Scientist: The target is a DUF2695 domain-containing protein: MSNKVPPFLSQATFDVLFTWLQERCKERHTLSGVHYTCAHTFEHTQRWLEQNGLEADAYLAHLRAHHISCDCAILQRLTDWP

The starting minibinder is: SELLSLIARWTDRDGRRSRKLVVNARASRAEVEREFERFRREMRAAGDSYRARIRVARRFIRRLQRRFGEDVTAELGPSSGPSDFRLIN

Modelled complex:
Amino acid sequence: MSNKVPPFLSQATFDVLFTWLQERCKERHTLSGVHYTCAHTFEHTQRWLEQNGLEADAYLAHLRAHHISCDCAILQRLTDWP
Amino acid sequence: SELLSLIARWTDRDGRRSRKLVVNARASRAEVEREFERFRREMRAAGDSYRARIRVARRFIRRLQRRFGEDVTAELGPSSGPSDFRLIN
């Protein structure tokens, strides 16, 4: 409970973002852990939100306030979103 | 042990989002087959929730990594085409 991120986007909207990110931040599993192609920014999330007319600055601030700081952190930590 | 590949494809309830898991492992075929059957059961139990199925897939990968060590790699992402669960040498 303590690590949950409160909802901001609708579930339907978030599901589309999640899928879009999976194509761009390839998820690979090795013994050393889970790896993503990620610049450790919100590059792809921000682009998708802007392309879809959503409030990117507000959503990204919301994510940062809950210690989600990049595209791959969305994929890694928000599978059970919110 | 032998070098094995497995491919699993599945589609969410509305048929719009398909996922693919590709696993490569140096492992016992019999042990991989047992884990793969458990994975199939868990995928059926997850129903049509696409994020629940991702959780099941990630858990399956972790179980293989615990059993077979550093010789297990996997890739999980979007896909197209029909549902299919195959083990390949």

Colleague: All structures and effects here are computed predictions, with nothing measured in a lab.

Scientist: Is binding increased, decreased or unchanged by the binder substitutions R51E+R55G+I61F?

Colleague: Predicted binding is decreased, so the starting design stays as the reference. Binder R51 lies against target F14, T79 and W81 and forms a salt bridge with D15, while binder R55 pairs with target D80 and binder I61 touches target H29. The variant cannot be placed reliably. Losing positive charge beside these aspartates is a plausible cause, though I61F may contribute.

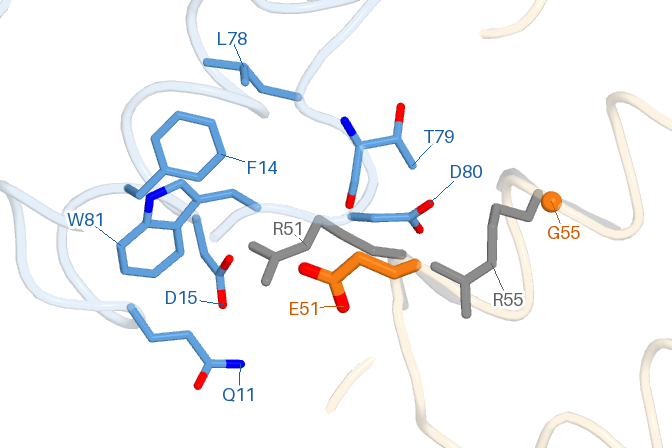
R51E and R55G are laid onto the earlier pose, with old side chains gray, new ones orange and target residues, including D15 and D80, blue. Dashes in these pictures mark polar contacts in a single prediction; the text goes by what most predictions agree on, which may be fewer bonds.

Scientist: Is the T73V design a stronger binder than the reference?

Colleague: No, it is predicted to be equivalent, and is not kept. Threonine and the similarly shaped valine both only graze target H29 and T30, so the hydroxyl seems to matter little.

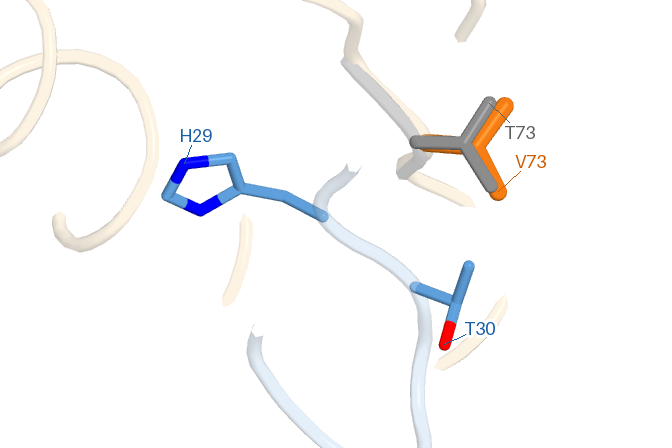
T73V is shown with target H29 and T30.

Scientist: What consequence does Q65I have for binding?

Colleague: Predicted binding becomes stronger, and this design becomes the reference. The glutamine, in the binder's second helix, hydrogen-bonds to the backbone of target T30. Isoleucine gives that up and nestles against target H29, T30 and L31, suggesting that nonpolar coverage is worth more here than the polar bond.

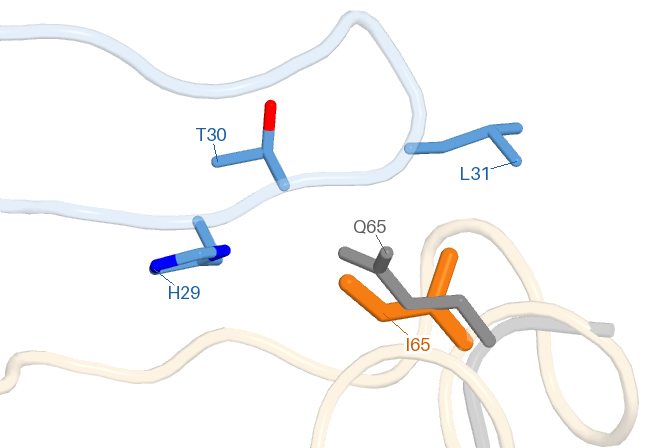
Q65I is shown with target H29, T30 and L31.

Scientist: Which binds more tightly, the L76A design or the reference?

Colleague: The reference, by a wide predicted margin. Binder L76, in the third strand, makes a backbone hydrogen bond with target E27 and also rests against it. With alanine, no dependable binding arrangement emerges. Alanine could make the same backbone bond, so leucine's bulk probably helps hold the strand in place.

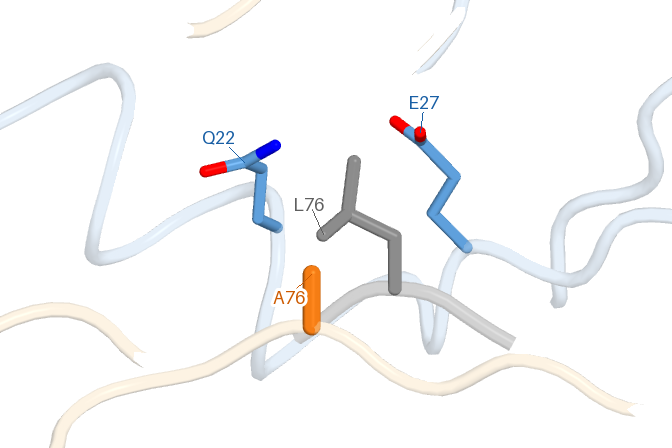
L76A is shown with target Q22 and E27.

Scientist: If R55N+I65L were made, would binding suffer?

Colleague: Yes, it is expected to suffer. Binder N55 touches target T79 but lacks the salt bridge to D80. Binder L65 reaches target T30 but no longer H29 or L31, and binder Y50 loses target F18. Despite some new contacts from binder R51 and R58, the lost charge, the altered branching or both appear costly.

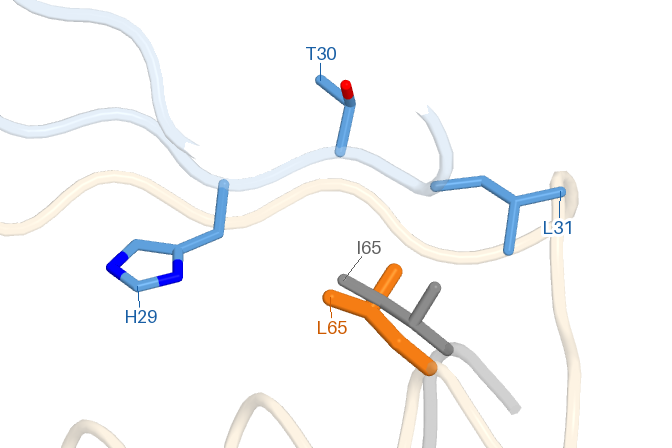
I65L is shown with target H29, T30 and L31.

Scientist: How would you classify the effect of I54F+L76T?

Colleague: As a large decrease in predicted binding, with no trustworthy pose. Binder I54 sits against target F18 and T79, where a phenyl ring may be too bulky. Threonine at binder position 76 offers less nonpolar reach than leucine. Either could be responsible.

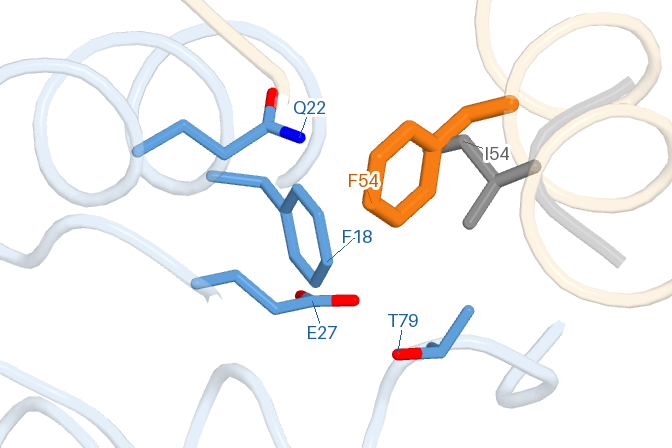
I54F is shown with target F18, Q22, E27 and T79.

Scientist: Does I61F+L76M make a stronger binder than the reference?

Colleague: No, it is predicted to be far weaker. Binder I61 and L76 normally meet target H29 and E27, respectively, and the variant has no clear placement. Both replacements are hydrophobic, which suggests that shape matters at one or both positions.

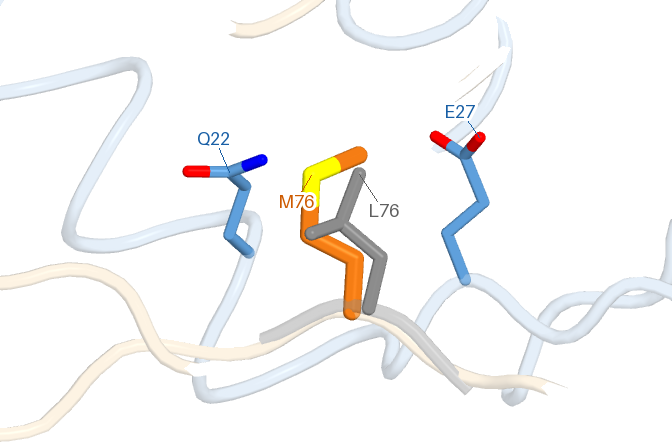
L76M is shown with target Q22 and E27.

Scientist: What does R19Q+R55K do to binding?

Colleague: Modelled binding becomes much stronger, and both substitutions enter the reference. In the binder's second strand, Q19 keeps arginine's hydrogen bond to target Q22 and drops the one to target T19. Binder K55 preserves the salt bridge to target D80 and adds contact with T79. A better fit there might help, but these modest changes hardly explain so large a gain, and neither substitution can be credited alone.

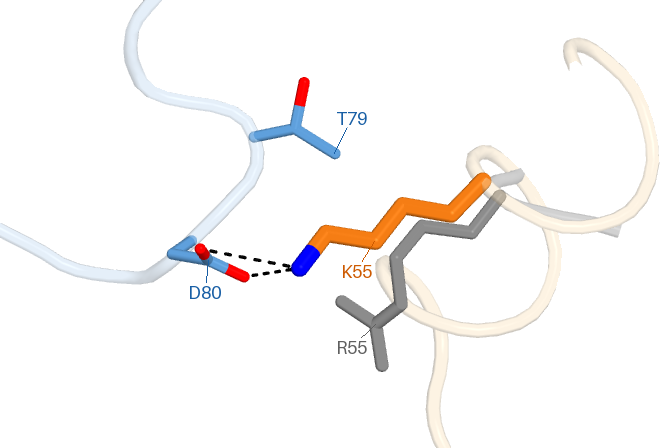
R55K is shown with target T79 and D80.

Scientist: Compare R17T+L76Q+P78I with the reference: which binds more tightly?

Colleague: The reference is predicted to bind far more tightly. Binder T17 still touches target T19, and binder I78 meets target T19, W20 and E23, where proline meets Q22 and E23. Binder Q76 keeps the backbone bond to target E27 and adds a hydrogen bond to H29, but loses leucine's packing. Binder Y50, K55 and R58 also lose contacts. A polar residue at 76 may unsettle the interface, though its effect is not isolated.

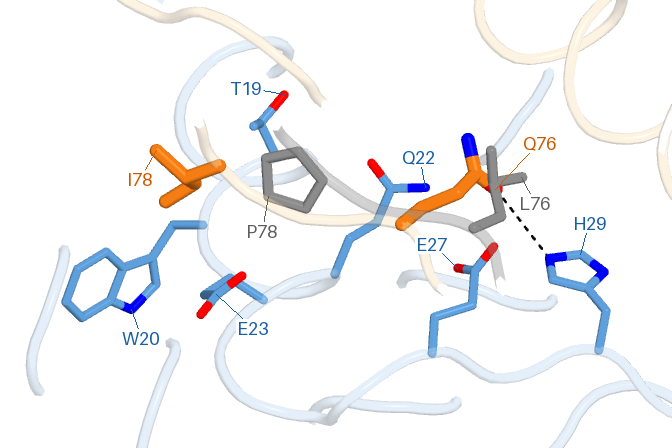
P78I and L76Q are shown with target T19, W20, E23, E27 and H29.

Scientist: Would binding suffer with R17P+R51E?

Colleague: Yes, predicted binding falls. Binder E51 loses arginine's hold on target F14, D15, T79 and W81, touching L78 instead and sitting near the like-charged D80. The salt bridge from binder K55 to target D80 also disappears. Binder P17 and R16 pick up target D15, but apparently cannot make up for a charge reversal in this acidic patch.

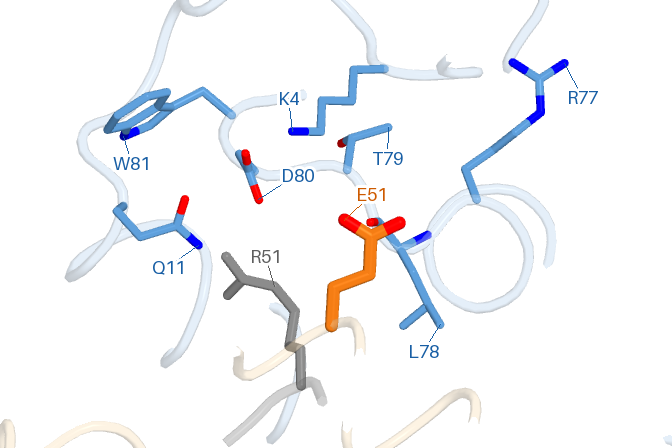
R51E is shown with target L78, T79, D80 and W81.

Scientist: Does R58L+E75D increase binding, decrease it or leave it unchanged?

Colleague: It sharply decreases predicted binding. Binder R58 forms a salt bridge with target E27 and hydrogen-bonds to target T79 and the backbone of target L75. Leucine's side chain can do none of this and touches target T30 instead. Binder D75 gains a salt bridge to target R28, but the binder shifts and its R51 loses much of its grip. R58 may therefore help set the binder's orientation.

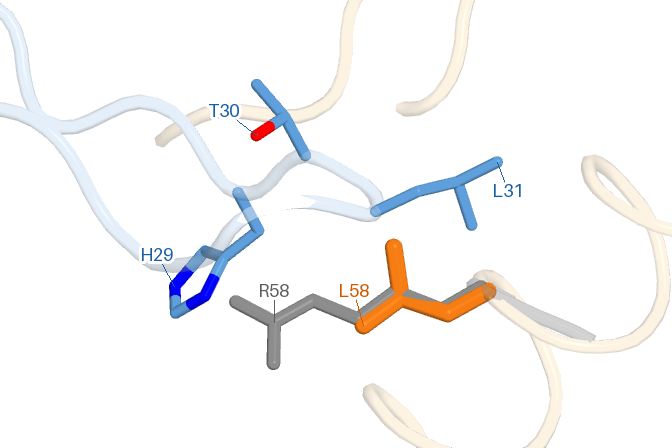
R58L is shown with target H29, T30 and L31, with the old binder laid onto the new pose.

Scientist: Is R51L+R58N+A74Y stronger than the reference?

Colleague: No, it is computed to be far weaker, with no reliable pose. It removes the binder arginines that pair with target D15 and E27. It also puts a large ring at binder position 74, whose backbone bonds to that of target H29. Lost charge pairing and crowding are both plausible causes.

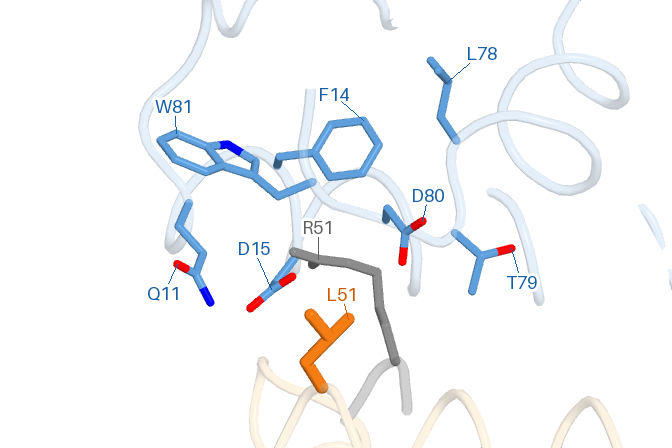
R51L is laid onto the earlier pose beside target F14, D15, T79 and W81.

Scientist: What consequence does R17T+P78Y have?

Colleague: Predicted binding becomes weaker. Binder position 17 touches target T19 either way, while binder Y78 keeps target E23 and trades Q22 for T19. The contacts do not clearly explain the loss, though proline's rigidity or arginine's charge may be useful.

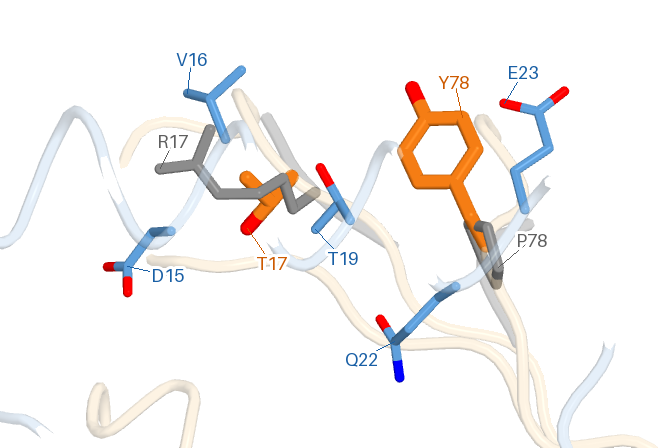
P78Y and R17T are shown with target D15, T19, Q22 and E23.

Scientist: Which binds more tightly, M43I+Y50M+K55R or the reference?

Colleague: The variant is predicted to, and it becomes the reference. Binder M50 gives up tyrosine's hydrogen bonds to target T19 and Q22, but stays against F18 and reaches D15. The restored binder R55 keeps lysine's contacts and adds a hydrogen bond to the backbone of target T79, while binder R51 gains one to that of target D80. Binder I43, like the methionine, makes no lasting target contact. A flexible residue at 50 may let the helix settle better, but the credit belongs to the set.

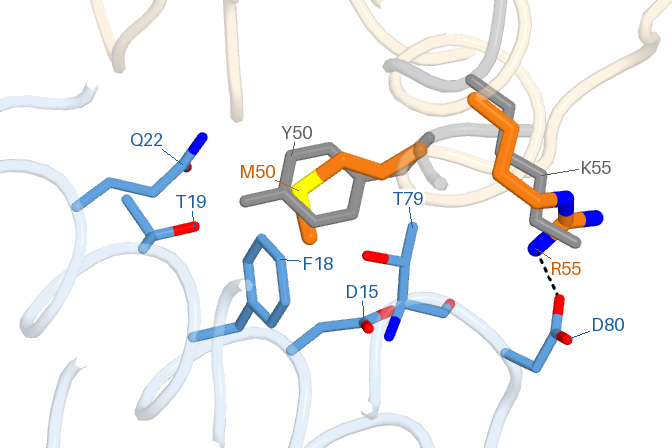
Y50M and K55R are shown with target D15, F18, T79 and D80.

Scientist: If E75T were made, would binding suffer?

Colleague: No, it is expected to hold steady, and the reference stays. Binder E75 only brushes target E27 and R28. Threonine leans on that arginine, and binder R51 moves a hydrogen bond from the backbone of target D80 to that of W81, with no evident net benefit.

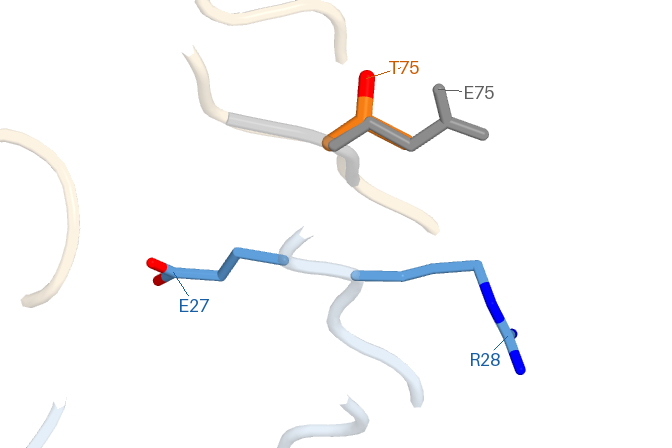
E75T is shown with target E27 and R28.

Scientist: How would you classify T73V+E75T?

Colleague: Predicted binding is essentially unchanged, so neither is kept. Both new side chains make closer contact with target R28, and the valine with target T30, while binder R55 and P78 lose some contact. These strand positions seem tolerant, with little to gain.

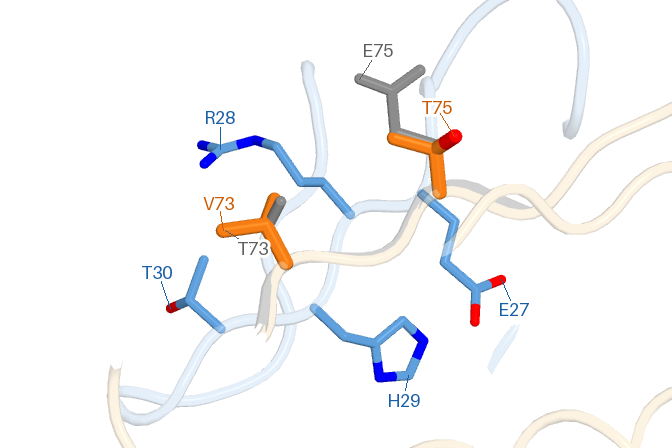
T73V and E75T are shown with target E27, R28, H29 and T30.

Scientist: Is T73V+E75T+S83P a stronger binder than the reference?

Colleague: No, it is predicted to be much weaker. The first two substitutions are neutral together, which points to S83P, although neither serine nor proline in this binder loop steadily touches the target. Proline restricts the backbone and may distort the binder from a distance. That would fit binder M50 losing target F18 and binder R55 no longer resting against target T79.

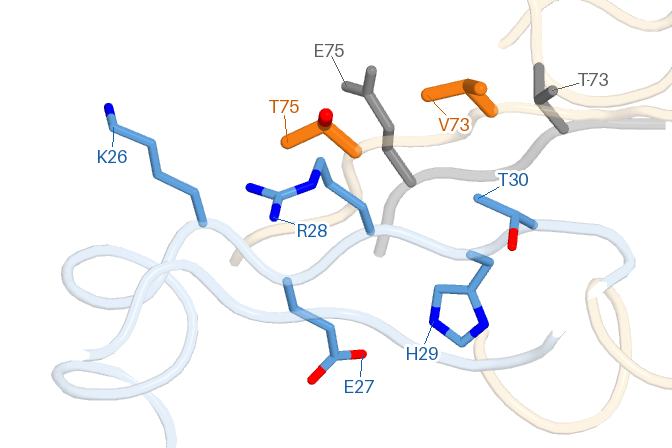
E75T and T73V are shown with target K26 through T30.

Scientist: What does S28E+D84S do to binding?

Colleague: Nothing appreciable in the prediction, and the reference stays. Neither binder position, 28 in a loop or 84 in the fourth strand, engages the target consistently before or after. Binder R51 loses contact with target D80 and W81, without apparent cost.

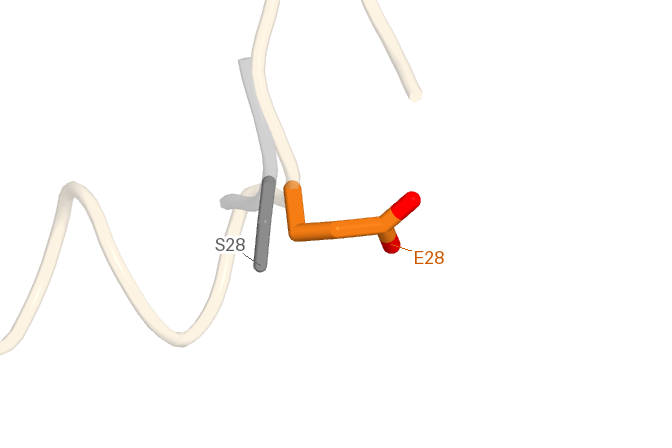
S28E is shown with no target residue close enough to draw.

Scientist: Which design is best overall?

Colleague: The one carrying R19Q+M43I+Y50M+Q65I, with position 55 back at arginine. It has a confidently modelled interface and is predicted to bind far better than the start: SELLSLIARWTDRDGRRSQKLVVNARASRAEVEREFERFRREIRAAGDSMRARIRVARRFIRRLIRRFGEDVTAELGPSSGPSDFRLIN

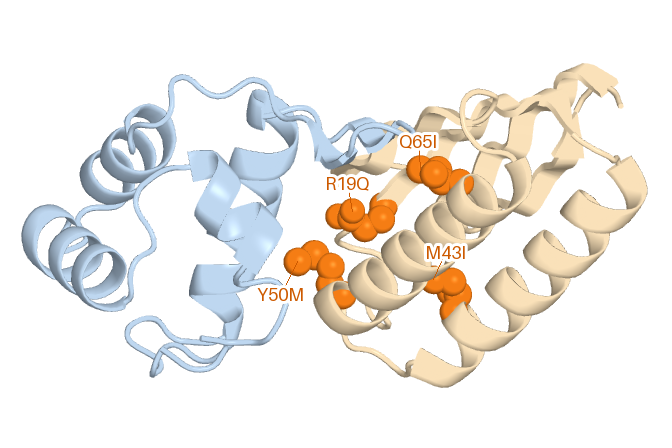
The whole final complex is shown with the target pale blue, the binder pale orange and side chains that differ from the start as orange spheres.

Scientist: What does this target want from a binder?

Colleague: The predictions favor a helix with long, positive side chains facing the target's acidic residues and backbone: binder R51 for target D15, arginine or lysine at 55 for target D80, and binder R58 for target E27. Around them they favor nonpolar residues, with binder M50 and I54 against target F18, binder I61 against target H29, and binder I65 across target H29 to L31.

Beside the helix, binder A74 and L76 pair their backbones with target H29 and E27, while binder P78 and Q19 meet the target helix around Q22. Isoleucine at 65 and leucine at 76 have support from single substitutions, whereas the other preferences are inferred from combinations. Binder positions 28, 73, 75 and 84 tolerate the changes tried. The predictions argue against removing or reversing the helix's positive charges, replacing L76 or putting proline at 83, and, less certainly, against aromatic rings at 54, 61 or 74.